# Fitting a nanobody to a DUF3168 domain-containing protein

The nanobody covers a patch of β-strands and adjoining loops on its target, a DUF3168 domain-containing protein. The strands present mostly hydrophobic side chains, while the loops offer more polar groups and accessible backbone.

Target sequence: MSQLGDLRQELVDALDGLDLNLYTHVPGRMALPGAFIMAGSPYIESGETLGERTVRFEVVVCTQAGDNNSETSALDELIESAQAALEAEDWLVEQVSQPYAMSFNNAQGLVTAITVTTPVTFTQGA

Starting nanobody: EVKLVESGGGLVQPGGSLRLSCAASGFSVGLNVMAWYRQTPGKQRDLVADISVDGDTYYGDSVKGRFTISRDNTKNTVYLQMNSLKPEDTAVYYCTAQIIYSTGRPTIEYSWGQGTQVTVSS

The predicted pose of the binder on its target:
Amino acid sequence: MSQLGDLRQELVDALDGLDLNLYTHVPGRMALPGAFIMAGSPYIESGETLGERTVRFEVVVCTQAGDNNSETSALDELIESAQAALEAEDWLVEQVSQPYAMSFNNAQGLVTAITVTTPVTFTQGA
Amino acid sequence: EVKLVESGGGLVQPGGSLRLSCAASGFSVGLNVMAWYRQTPGKQRDLVADISVDGDTYYGDSVKGRFTISRDNTKNTVYLQMNSLKPEDTAVYYCTAQIIYSTGRPTIEYSWGQGTQVTVSS
Repeated sequence: MSQLGDLRQELVDALDGLDLNLYTHVPGRMALPGAFIMAGSPYIESGETLGERTVRFEVVVCTQAGDNNSETSALDELIESAQAALEAEDWLVEQVSQPYAMSFNNAQGLVTAITVTTPVTFTQGA
Repeated sequence: EVKLVESGGGLVQPGGSLRLSCAASGFSVGLNVMAWYRQTPGKQRDLVADISVDGDTYYGDSVKGRFTISRDNTKNTVYLQMNSLKPEDTAVYYCTAQIIYSTGRPTIEYSWGQGTQVTVSS
């Protein structure tokens, strides 16, 4: 509905082909492997051209925590696939965080944040 | 400071109803995942229900159809309506929050209330 909400859905749609459980917000129960979207920091900042903003999201990709070698290799492959899918839809990958542990209500994950940006002109009536 | 205070527990007969409340402070219940867990002595805590930021709800199989989680953002309070109560529902019920921090890389912190006792007995 909102332009920001549409952008969240674009991110989810870009990742649809990766066999992931996808969430536009942090879910209460995380199915793994998966990804969820958060607002970035800063969320919206000035763009390089007049009337344009830079919008930032965190795409958090998540794999099952377990055997260090196996889960590291799985996360690396997921990161490469996700960033390629996002770039194919014209998102700028700004950075990828070091992997870190994240506990969900139903699982322990090994995760990384892919920071993405896109230029946006926000519209208003008339 | 994040704080969760449960209330509404008590003694009730089988088939009865109770409504648990969880008053939150230090964060917004509408911006974080909220949940109810319960624990019987000698057992691990079981997830009873949760409600996500976008309003999607989940219920454990043993309570589905009988319990309803909801929230009131103006009162910053989460509720658990418990109907058709059974002796096996006897437990300490805990309110929890999955607090999401976005400064820097994303992190999740879990906060727990002190618990409220629900006893279902004839």

Every structure and outcome here comes from computation, with nothing measured at the bench. Numbering runs sequentially along each chain, without an antibody scheme.

At the start, the binder's CDR3 lies across target V26 and strand residues including M38, Y100 and M102. Binder V33, L47 and Y58 meet the target loop at G28 and R29, and framework Y37 hydrogen-bonds to target N105. Each round modifies the template, meaning the best design so far.

## Round 1: T103->G

T103->G in CDR3 leaves predicted binding about the same. The threonine has no consistent target contact, and glycine only grazes target S41 and E58, while binder P106 loses target V60. The template stays.

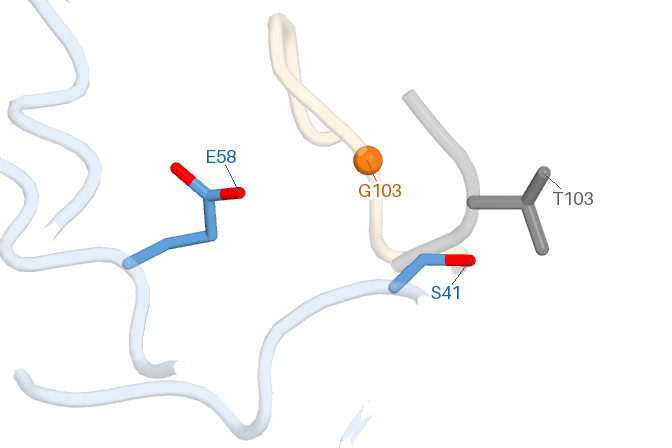
T103->G near target S41 and E58, with the old binder overlaid on the new pose, the old side chain gray, the new orange and target residues blue. In every panel, a dashed line is a polar contact in that particular model; a bond that most other predictions lack is treated as absent in the text.

## Round 2: P106->A

With P106->A in CDR3, the design is about as likely to bind, by the model. Proline rests against target M38, E58, V60 and A113. Alanine keeps only M38 from that packing, but retains the backbone hydrogen bond to target Y100 and adds one to E58. Nearby binder residues gain contacts with target F36, E58 and Q95, which may compensate. Proline is retained.

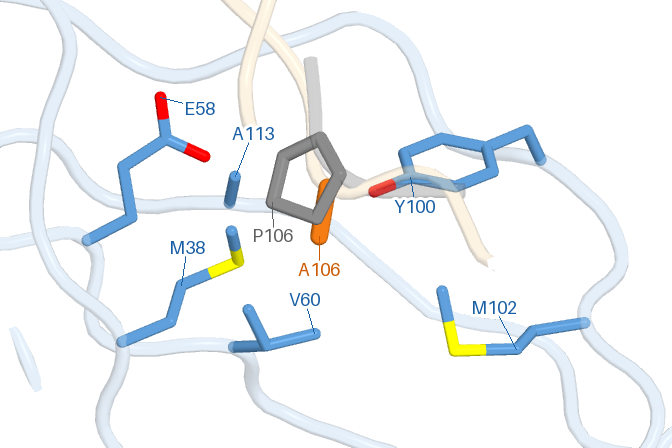
P106->A with target M38, E58, V60, Y100, M102 and A113.

## Round 3: P106->Q and Y110->W

Combining P106->Q and Y110->W in CDR3 is expected to give a weaker binder. In the template, proline sits on the strands and tyrosine contacts target S103. The variant cannot be placed reliably, so contacts offer no explanation and neither mutation can be blamed alone. Both are dropped.

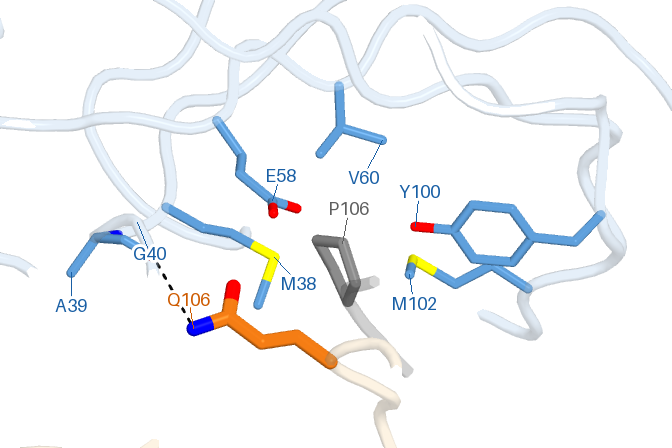
P106->Q with target M38, A39, G40, E58, V60, Y100 and M102.

## Round 4: Y110->F

Y110->F makes little difference to predicted binding. Removing the hydroxyl costs a hydrogen bond to the target S103 backbone, but the ring still touches S103 and now reaches F104. Binder L47 also gains target N105. Packing plausibly offsets the lost bond, and the template is unchanged.

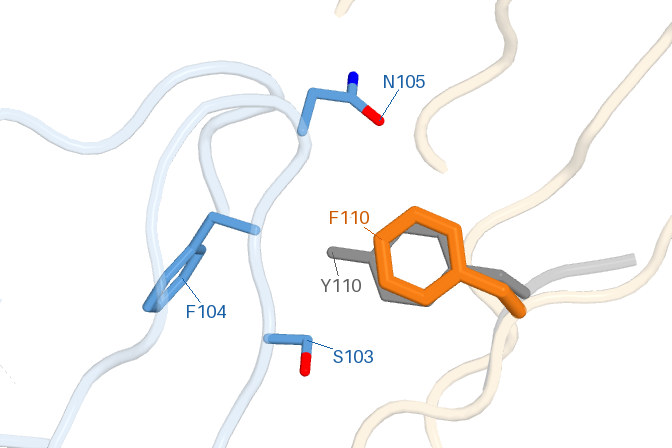
Y110->F beside target S103, F104 and N105.

## Round 5: R105->E

The CDR3 variant R105->E is predicted to bind worse. Arginine lies against target Y100, and a shorter, negatively charged side chain may suit that aromatic ring poorly. The modelled pose is too uncertain to check this. Arginine stays.

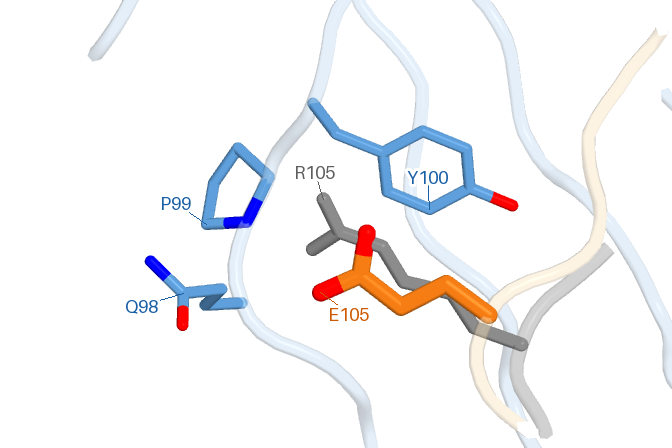
R105->E near target Q98, P99 and Y100.

## Round 6: I100->A

I100->A in CDR3 is expected to make a stronger binder. Isoleucine touches target V26 and M38, whereas alanine here touches only V26. Meanwhile binder S102 gains a hydrogen bond to the target A39 backbone, and binder I108 reaches target V26. Less bulk probably lets the surrounding loop settle closer. This becomes the template.

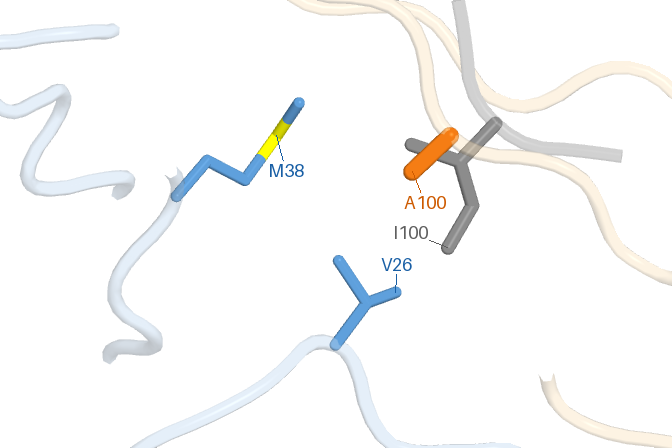
I100->A with target V26 and M38.

## Round 7: R105->P

After R105->P, predicted binding is essentially level. Proline leans on target Y100 as arginine does, suggesting that positive charge is dispensable in this template. The mutation is not carried forward.

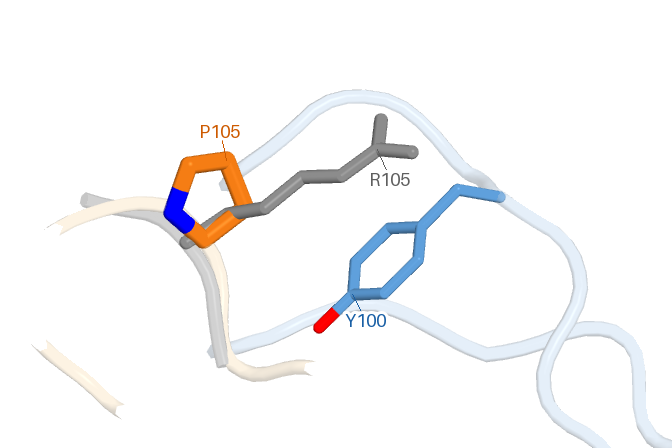
R105->P beside target Y100.

## Round 8: Q98->I

With Q98->I in CDR3, the nanobody is predicted to bind far better. Glutamine's hydrogen bond to the target P27 backbone gives way to isoleucine packing against target V26, a hydrophobic pairing that likely costs less to desolvate.

The neighbors rearrange too. Binder V33 moves from target G28 to H25, and binder Y37 settles against G28, hydrogen-bonding to its backbone instead of to target N105. Binder Y58 loses target R29. Some of the gain may come from this reseating, and the variant becomes the template.

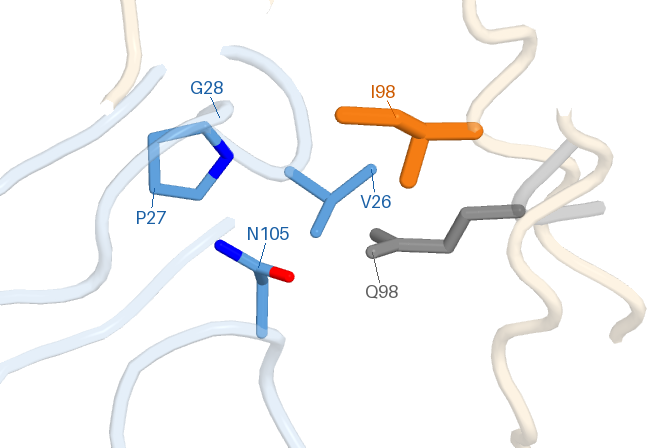
Binder Q98->I with target V26, P27, G28 and N105.

## Round 9: T103->G

On the current template, T103->G makes the design less likely to bind, by the model. Both residues merely brush target S41, so contacts do not explain why this differs from round 1. Glycine's flexibility might cost more in the reseated interface. Threonine stays.

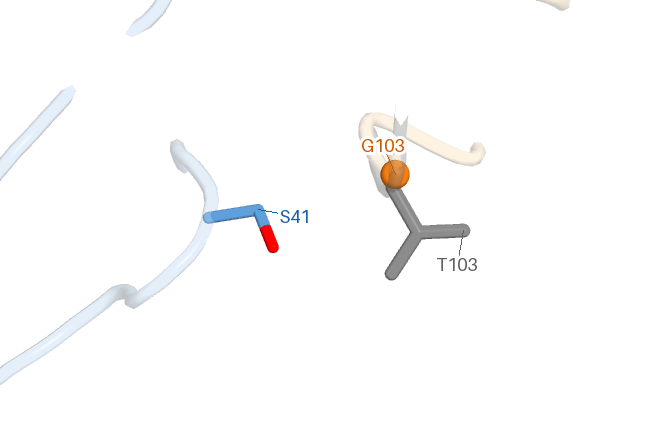
T103->G near target S41.

## Round 10: S52->E

S52->E in CDR2 is expected to give a much weaker binder. Serine sits against target H25, while glutamate only skims T24 and H25. Binder D50 loses its hydrogen bond to the target G28 backbone, and framework L47 and Y37 lose packing with target G28 and N105, respectively. The long, charged side chain may unseat this whole edge, and it is dropped.

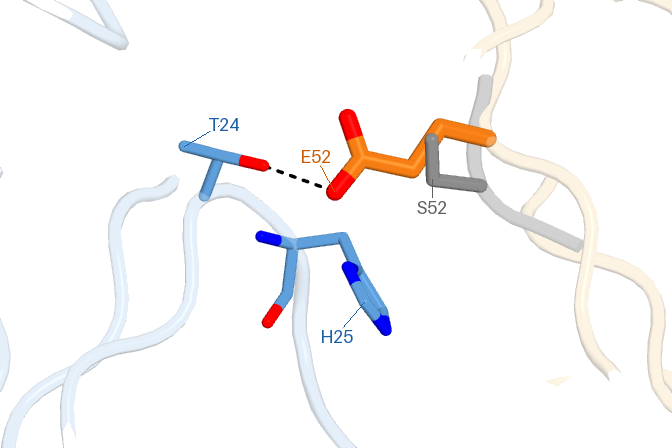
S52->E beside target T24 and H25.

## Round 11: A100->L

The A100->L variant is predicted to bind far worse. Alanine now contacts target M38, and leucine adds V26. However, binder S102 loses its hold on target A39 and G40, and binder V33 leaves target H25. As with isoleucine, bulk here seems to keep neighbors off the surface. Alanine stays.

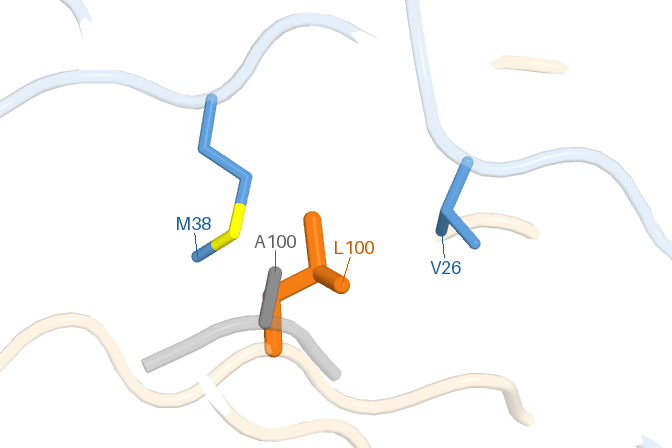
A100->L with target V26 and M38.

## Round 12: R105->Y

By the model, R105->Y makes binding much less likely. Tyrosine keeps arginine's contact with target Y100 and extends to target S97 and Q98. Yet binder S102 loses target G40, and binder I108 loses target F36. Accommodating the ring may pull CDR3 away from more useful contacts. The template is unchanged.

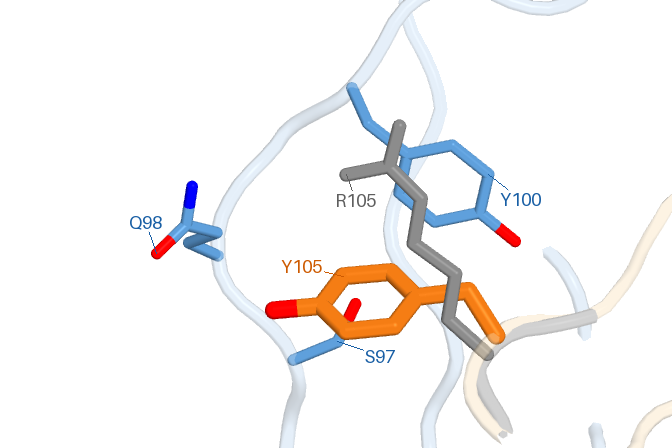
R105->Y with target S97, Q98 and Y100.

## Round 13: V33->Y

V33->Y in CDR1 is expected to yield a weaker binder. Valine contacts target H25, but tyrosine lies on G28. Binder Y37 gives up target G28 and returns to its earlier hydrogen bond with target N105. The larger side chain appears to undo part of the round 8 arrangement, and valine stays.

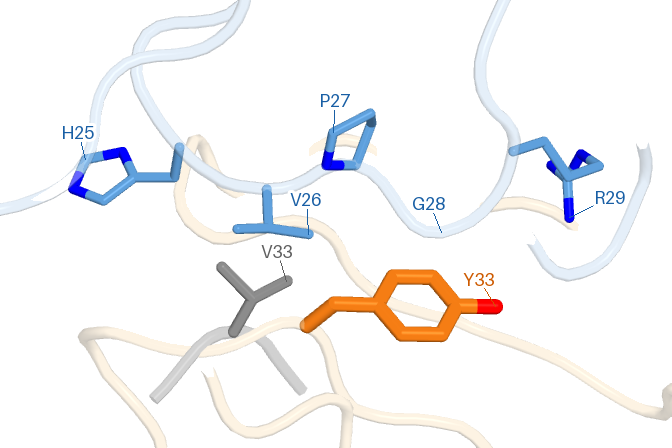
V33->Y with target H25, V26, P27, G28 and R29.

## Round 14: I108->M

With I108->M in CDR3, predicted binding is far worse. Isoleucine nestles among target V26, F36, M102 and F104, and methionine misses F36. Binder V33 also slips back from target H25 to G28, while binder Y37 trades target G28 for the N105 hydrogen bond. A branched, less flexible side chain probably fits this hydrophobic cluster better. Isoleucine is retained.

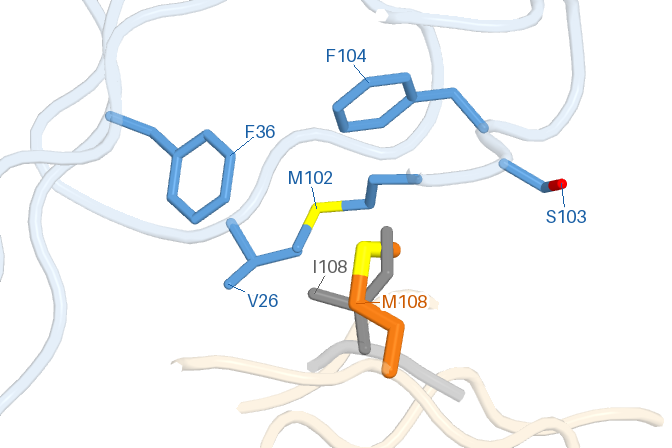
I108->M with target V26, F36, M102, S103 and F104.

## Round 15: S52->D and S102->M

Together, S52->D in CDR2 and S102->M in CDR3 are predicted to improve binding. Aspartate keeps serine's contact with target H25, hinting that glutamate's problem is length more than charge. Methionine gives up serine's contacts with target A39 and G40 to lie across M38, S41 and E58, plausibly burying more nonpolar surface. Neither mutation is tested alone, so their contributions cannot be separated. Both are kept.

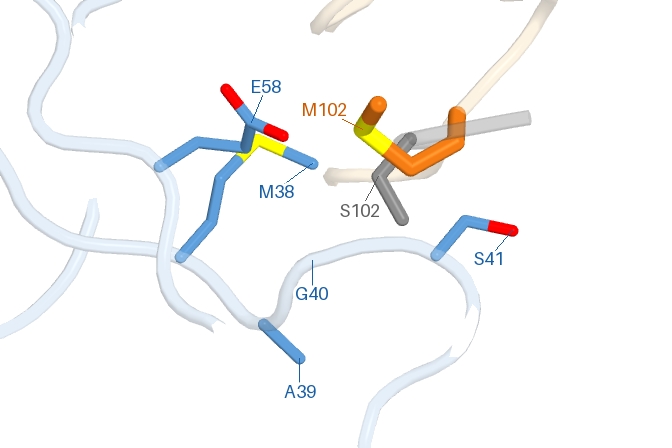
S102->M with target M38, A39, G40, S41 and E58.

## What this target wants from a binder

The top-ranked variant carries S52->D, Q98->I, I100->A and S102->M. It has a confidently modelled interface and is expected to be a far stronger binder than the start.

Its sequence: EVKLVESGGGLVQPGGSLRLSCAASGFSVGLNVMAWYRQTPGKQRDLVADIDVDGDTYYGDSVKGRFTISRDNTKNTVYLQMNSLKPEDTAVYYCTAIIAYMTGRPTIEYSWGQGTQVTVSS

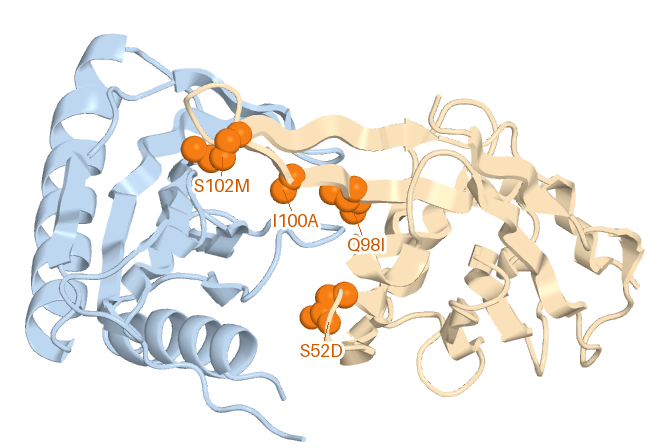
The final complex, with the target pale blue, the binder pale orange and side chains that differ from the start as orange spheres.

The predictions favor a closely fitting, largely hydrophobic CDR3. Binder I98 covers target V26, binder I108 fills the cluster around target F36 and F104, and a small residue at binder position 100 seems to let the loop seat. Binder M102 and P106 cover the strands around target M38, although alanine is tolerated at 106 in the starting design. Arginine or proline suits binder position 105 against target Y100, and tyrosine or phenylalanine suits 110, at least on the templates tested.

Along the target's H25 to R29 loop, the predictions favor compact residues at binder positions 33 and 52, with binder Y37 and D50 hydrogen-bonding to the target G28 backbone.

In the binder, they disfavor bulk at 33 and 100, glutamate at 52, glutamate or tyrosine at 105, methionine at 108 and, in the later template, glycine at 103. A larger side chain can add contacts of its own and still lower predicted binding, so check what its neighbors lose.